The target is an FHA domain-containing protein from Pseudomonadota, possibly just one domain of it.

Target sequence: MASLSQLVDSVVVTTFEVDKPEVRVGRRADNDIRIDEISVSGHHALIECVANAYLEGTVDYYITDRSSTNGTFVNDLRISDRQRLNSGDRVRIGWNEFRFVDEDESAMEKTAYILD

Starting antibody Fv, with the heavy and light chains each numbered sequentially: VH: DVQLQESGPSLVKPSQTLSLTCSVTGDISEDDYWSWIRKFPGNRLEYMGYVSDTGITFYNPSLKSRISITRDTSKNQYYLDLNSVTTEDTATYYCANNALDYWGQGTLVTVSA VL: DIVLTQSPATLSVTPGNSVSLSCRASQSVGQILHWYQQKSHESPRLLIKYASESVSGIPSRFSGSGSGTDFTLSINSVETEDFGMYFCQQGYTPLFTFGGGTKLEIK

All structures and binding outcomes here are computed predictions, not measurements.

## Step 1: Light loops L2 and L3

Light Y50R, Y92L and T93Q together make a far poorer predicted binder, with no reliable pose. In the starting design, light Tyr50 lies against target Phe73 and Arg78, light Tyr92 packs and hydrogen-bonds with target Arg92, and light Thr93 only grazes the target. Putting an arginine beside Arg78 may cause repulsion, though the three substitutions cannot be separated. The starting design remains the parent.

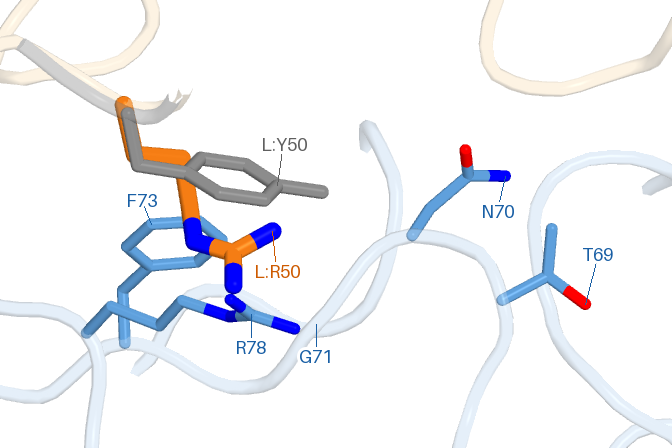
Light Y50R laid onto the parent's pose near target Phe73 and Arg78, with the old side chain gray, the new one orange and the target blue. Throughout, dashed lines are the polar contacts of just the one model drawn; the discussion ignores those that don't recur across predictions.

## Step 2: Light position 94

Light P94E improves predicted binding. The proline in loop L3 packs against target Trp95, and the glutamate keeps that contact while coming close to the like charge of target Glu37. These contacts do not explain the gain. The variant becomes the parent.

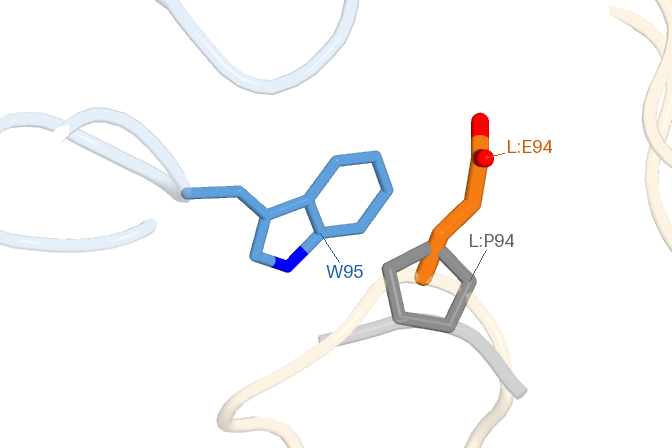
Light P94E beside target Trp95.

## Step 3: Loops H2, L2 and L3

With heavy I56L, light Y50R and light E94D, predicted binding falls sharply and no dependable pose emerges. Heavy Ile56 only brushes target Ile38, while the shorter aspartate at light 94 might reach Trp95 less well. Arginine at light 50 is common to this step and step 1, making it a suspect, though it is not isolated. The parent stays.

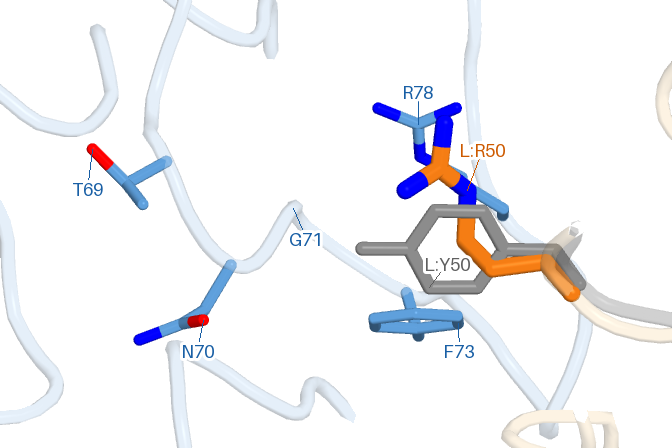
Light Y50R overlaid on the parent's pose, near target Phe73 and Arg78.

## Step 4: Two rings and an acid

Heavy Y33L with light E53D and F96I is far inferior by the score and is dropped. The model cannot place this variant with confidence. In the parent, heavy Tyr33 packs on target Ile38, light Phe96 on target Trp95, and light Glu53 forms a salt bridge with target Arg78. All three replacements are smaller, so lost reach is a plausible cause.

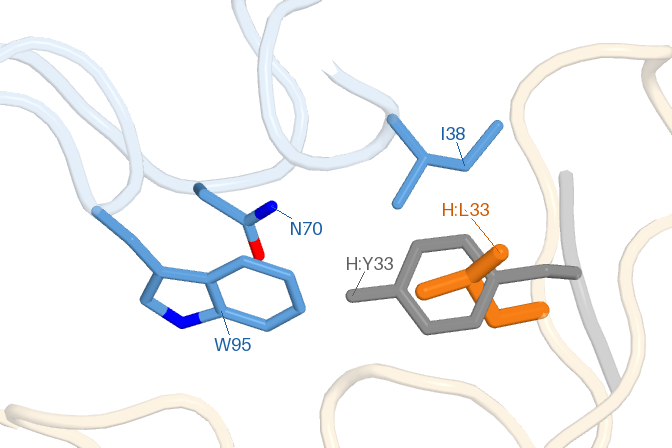
Heavy Y33L with target Ile38, Asn70 and Trp95.

## Step 5: Light loops L1 and L2

The combination of light I32N, Y50F and S52T is expected to enhance affinity, and it becomes the parent. Phe50 keeps the tyrosine's contacts with target Phe73 and Arg78 and adds Asn70 and Gly71, perhaps because the ring settles closer without its hydroxyl. Asn32 packs on Phe73 as the isoleucine did, and position 52 makes no lasting contact either way.

Elsewhere, light Gln31 gains a backbone hydrogen bond with target Asp76, and light Tyr92 loses a hydrogen bond to target Glu97. The credit belongs to the set as a whole.

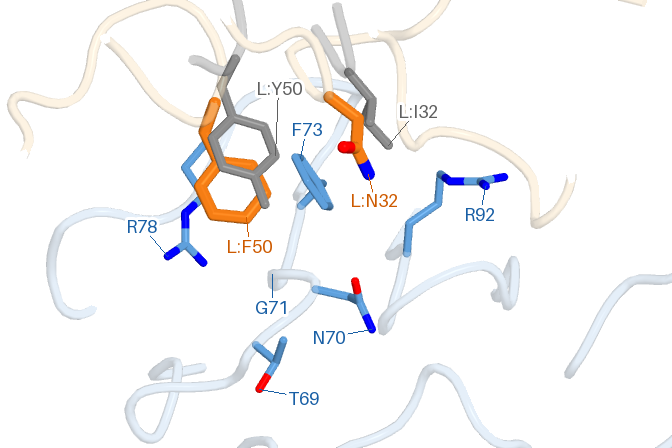
Light Y50F and I32N with target Asn70, Gly71, Phe73 and Arg78.

## Step 6: Heavy position 50

Heavy Y50L leaves predicted binding essentially unchanged. The tyrosine in loop H2 packs on target Ile38, whereas the leucine merely skims Trp95. Heavy Ser52 picks up contact with Ile38, which may compensate. The ring seems dispensable, but the substitution is not kept at this step.

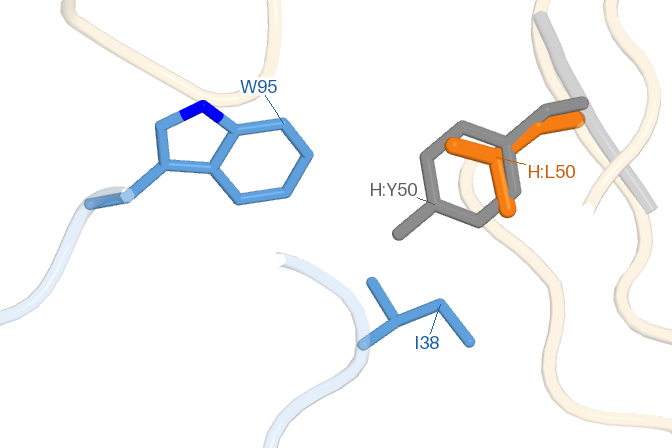
Heavy Y50L near target Ile38 and Trp95.

## Step 7: Heavy loops H2 and H3

Pairing heavy Y50L with heavy N98P gives a better predicted binder, and both pass into the new parent. Leu50 has no stable target contact, Pro98 touches target Thr69 more lightly than the asparagine did, and heavy Asp31 loses its hydrogen bond to the backbone of target Gly42.

Since Y50L alone makes no difference, the gain points to the proline, at least alongside Leu50. The contacts offer no explanation, but proline restricts the backbone and may hold H3 in a useful shape.

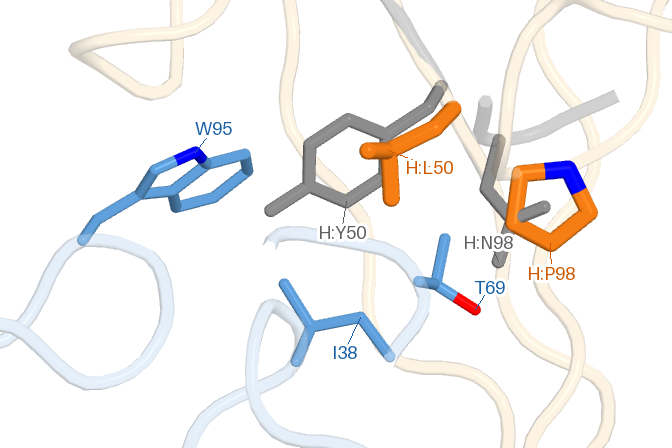
Heavy Y50L and N98P with target Ile38, Thr69 and Trp95.

## Step 8: Loops H1, L2 and L3

Predicted binding is greatly reduced by heavy D31P with light F50I and Y92N, leaving no credible pose. The parent's heavy Asp31 forms salt bridges with target Arg27 and Arg28, which proline cannot do. The light substitutions remove the rings that lie against target Phe73 and Arg92. Any of these losses could matter, and none of the substitutions is kept.

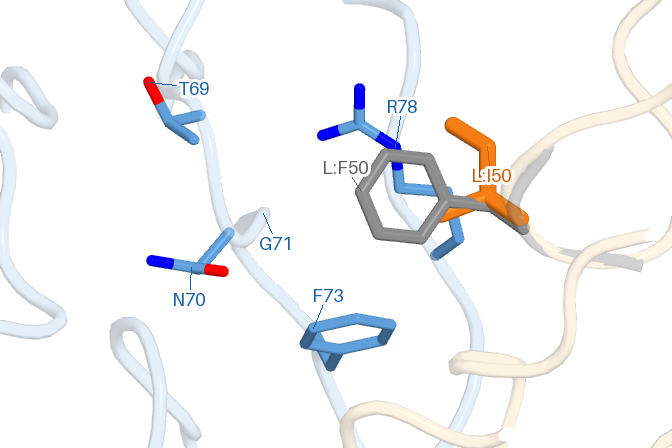
Light F50I superimposed on the parent's pose, by target Asn70, Gly71, Phe73 and Arg78.

## Step 9: Loops H2, L1 and L2

Heavy L50K, light N32I and light E53N yield a much poorer predicted binder whose pose is uncertain. Neutral Asn53 cannot keep the salt bridge to target Arg78, and Lys50 brings a charge to a position without a steady target partner. Ile32 packed on target Phe73 in earlier parents, so it seems the least likely culprit. The parent is retained.

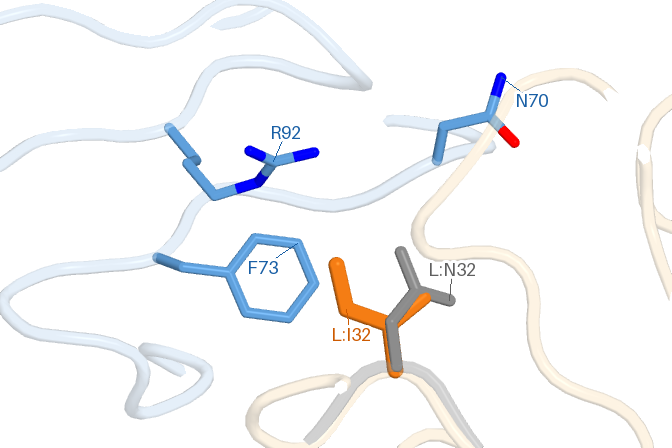
Light N32I laid onto the parent's pose near target Asn70, Phe73 and Arg92.

## Step 10: Loops H1 and L3

The variant carrying heavy E30D, heavy Y33W and light F96L is far inferior by the score and is set aside. Asp30 keeps the salt bridge to target Arg28 but loses the glutamate's packing. Trp33 contacts target Ile38 and Thr69 but gives up the tyrosine's hydrogen bond to Asn70, and Leu96 scarcely reaches target Trp95.

Light Gln31 also loses its hold on target Asp76 and Leu77. New hydrogen bonds form to Gly42 and Trp95, but apparently do not make up for the losses.

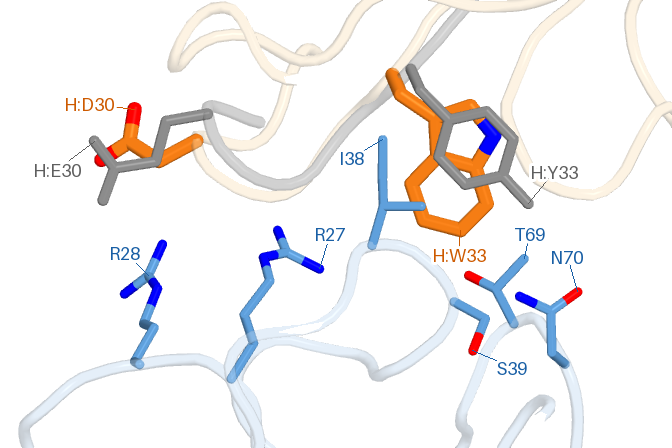
Heavy Y33W and E30D with target Arg28, Ile38, Thr69 and Asn70.

## Step 11: Loops H1, H3 and L3

Heavy E30D and P98A, combined with light E94P, are expected to reduce affinity, so the parent stands. Asp30 again keeps its salt bridge to target Arg28 without packing against it. Ala98 grazes target Thr69 and Pro94 packs on target Trp95, much like the residues they replace, while heavy Asp31 regains its bond to Gly42. Undoing step 2 and removing the H3 proline may both contribute.

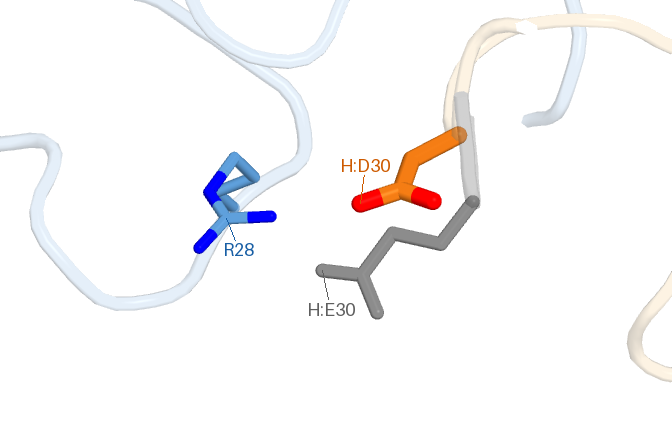
Heavy E30D beside target Arg28.

## Step 12: Heavy position 98

On its own, heavy P98K reduces predicted binding and is not adopted. The lysine packs on target Thr69 more fully than proline does, but brings a positive charge near target Arg27. Repulsion or a looser loop could be responsible. Both asparagine and lysine make more contact here than proline, yet neither does as well.

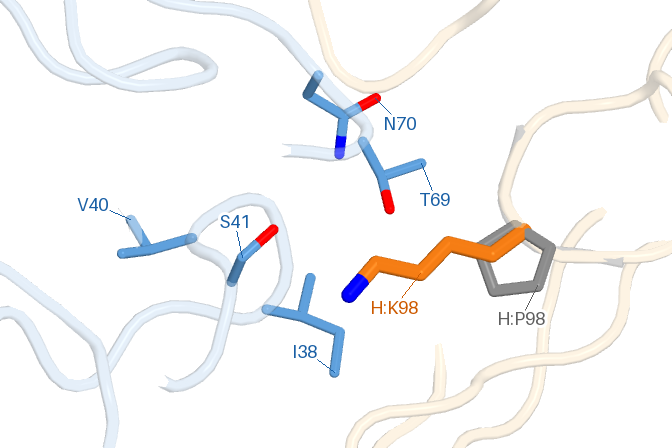
Heavy P98K among target Ile38, Ser41, Thr69 and Asn70.

## Step 13: Two acids and a ring

Heavy E30K with light E53Y and F96W is inferior to the parent by the score. Lys30 loses both the salt bridge and the packing with target Arg28. Tyr53 packs on target Arg78 and Ser80 and hydrogen-bonds to the Arg78 backbone, but cannot pair with its charge, and light Gln31 stops packing on that arginine. Trp96 still contacts target Trp95. The lost salt bridges are the likeliest cost, and the variant is discarded.

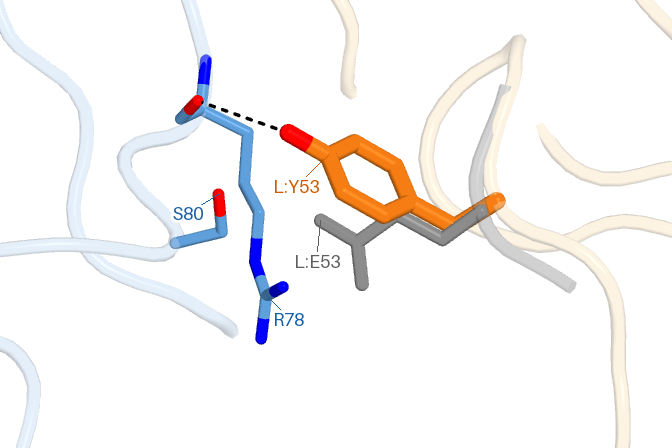
Light E53Y with target Arg78 and Ser80.

## Step 14: Loops H1, L1 and L3

A large drop in predicted binding follows heavy Y33G with light Q31E and G91S, and no trustworthy pose remains. Glycine removes the side chain that meets target Ile38 and Asn70. Light Gln31 lies along target Asp76, Leu77 and Arg78, where a glutamate might be repelled by the aspartate. Light Gly91 hydrogen-bonds to target Trp95 through its backbone and may have little room for a side chain. The parent carries on.

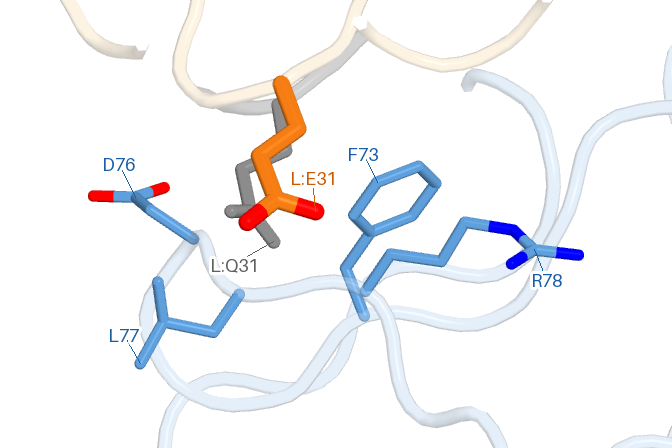
Light Q31E next to target Asp76, Leu77 and Arg78.

## Step 15: Loops H3, L2 and L3

Heavy A99K plus light F50Q and E94L is a far poorer predicted binder, without a convincing pose, and is not kept. A long, charged lysine replaces an alanine at the edge of target Thr69, and leucine replaces the glutamate on target Trp95. Glutamine removes the ring against target Phe73. Every variant lacking an aromatic at light 50 has fared this way, though each carries other substitutions too.

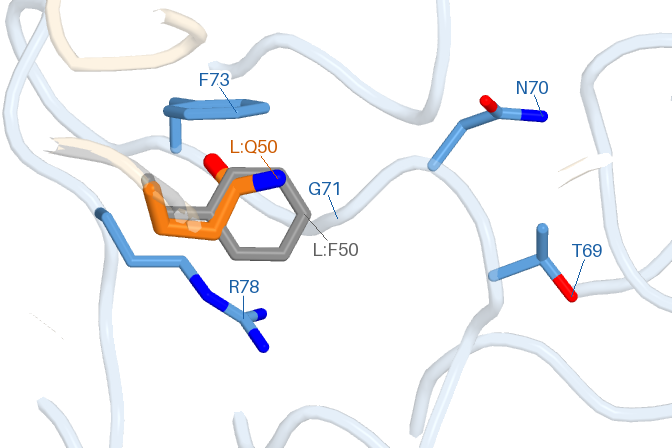
Light F50Q placed on the parent's pose near target Asn70, Gly71, Phe73 and Arg78.

## Step 16: Light positions 50 and 94

Light F50Y and E94P, both returns to starting residues, reduce predicted binding. Tyr50 keeps target Phe73 and Arg78 but loses Asn70 and Gly71, mirroring step 5, while Pro94 still packs on Trp95. Light Gln31 loses its packing on Arg78 and light Gly91 its bond to Trp95, although heavy Asp31 recovers its bond to Gly42. The parent keeps Phe50 and Glu94, whose separate shares are unresolved here.

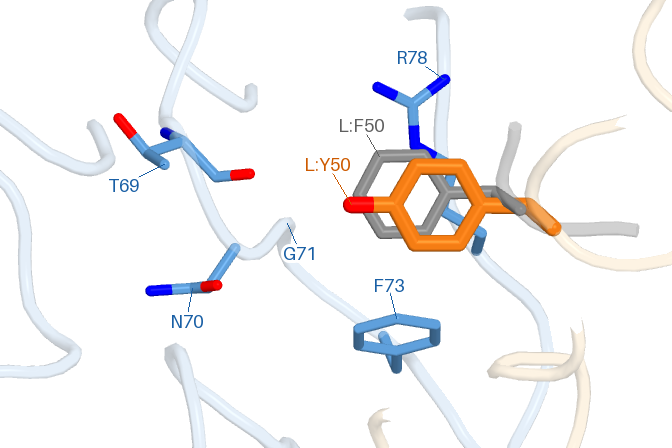
Light F50Y with target Asn70, Gly71, Phe73 and Arg78.

## Step 17: Heavy position 31

Heavy D31Y is expected to reduce affinity. The aspartate pairs with target Arg27 and Arg28, whereas the tyrosine finds no lasting contact. Neighbouring heavy Glu30 also lets go of Arg28. Heavy Asp32 takes up a salt bridge with Arg27, apparently too little to compensate. This single substitution argues for an acid at 31, and Asp31 stays.

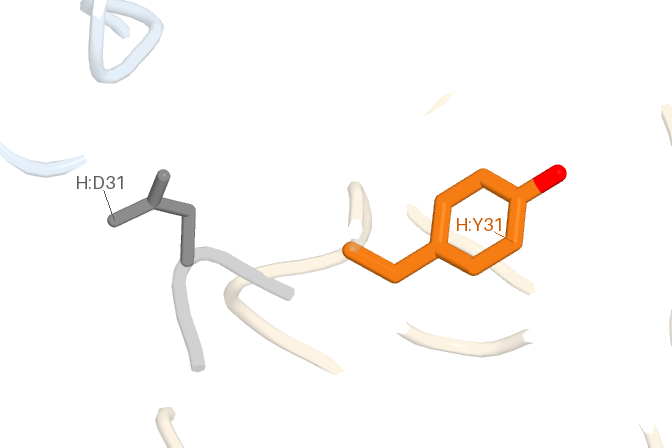
Heavy D31Y with the old binder laid onto the new pose and no target residue close enough to be drawn.

## Step 18: Light position 92

Light Y92L makes a poorer predicted binder and is not carried forward. Leucine keeps both the backbone hydrogen bond and the packing with target Arg92, so the contacts alone do not account for the decline. An aromatic face may suit arginine's flat, charged group better than an aliphatic side chain does.

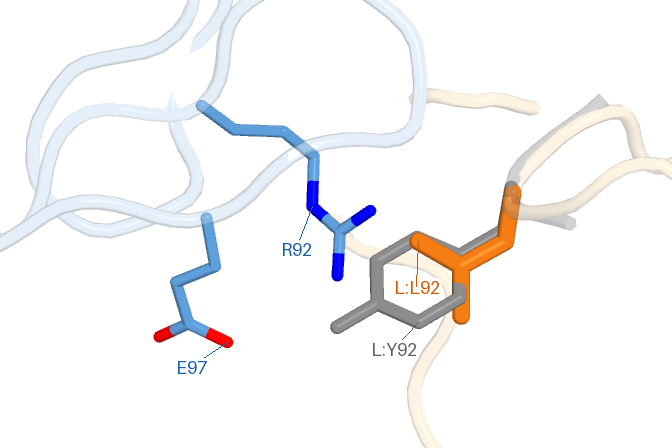
Light Y92L near target Arg92 and Glu97.

## What the target wants

The best design is the parent from step 7, carrying heavy Y50L and N98P and light I32N, Y50F, S52T and P94E. It is far superior to the start by the score, and its interface is modelled with confidence.

Final sequence: VH: DVQLQESGPSLVKPSQTLSLTCSVTGDISEDDYWSWIRKFPGNRLEYMGLVSDTGITFYNPSLKSRISITRDTSKNQYYLDLNSVTTEDTATYYCANPALDYWGQGTLVTVSA VL: DIVLTQSPATLSVTPGNSVSLSCRASQSVGQNLHWYQQKSHESPRLLIKFATESVSGIPSRFSGSGSGTDFTLSINSVETEDFGMYFCQQGYTELFTFGGGTKLEIK

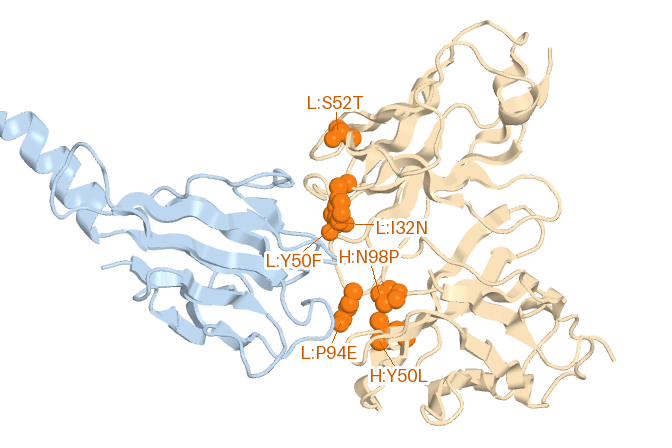
The final complex, with the target pale blue, the binder pale orange and side chains that differ from the start as orange spheres.

The predictions favor acids facing the target's arginines: heavy Asp31 and Glu30 at Arg27 and Arg28, and light Glu53 at Arg78. They also favor aromatic rings, with light Phe50 against Asn70, Gly71, Phe73 and Arg78, light Tyr92 on Arg92, light Phe96 on Trp95, and heavy Tyr33 at Ile38 and Asn70. Light Gln31 and Gly91 add hydrogen bonds involving the backbone, and light Asn32 rests on Phe73.

Glutamate at light 94 and proline at heavy 98 are preferred for reasons the contacts do not reveal, while heavy 50 can do without its ring. Single substitutions most directly support heavy Asp31 and Pro98 and light Tyr92 and Glu94; the other preferences rest on combined changes. The predictions discourage placing positive charges near the target's arginines, shortening or neutralizing the acids that reach them, and trading the contacting rings at heavy 33 and light 50, 92 and 96 for non-aromatic side chains.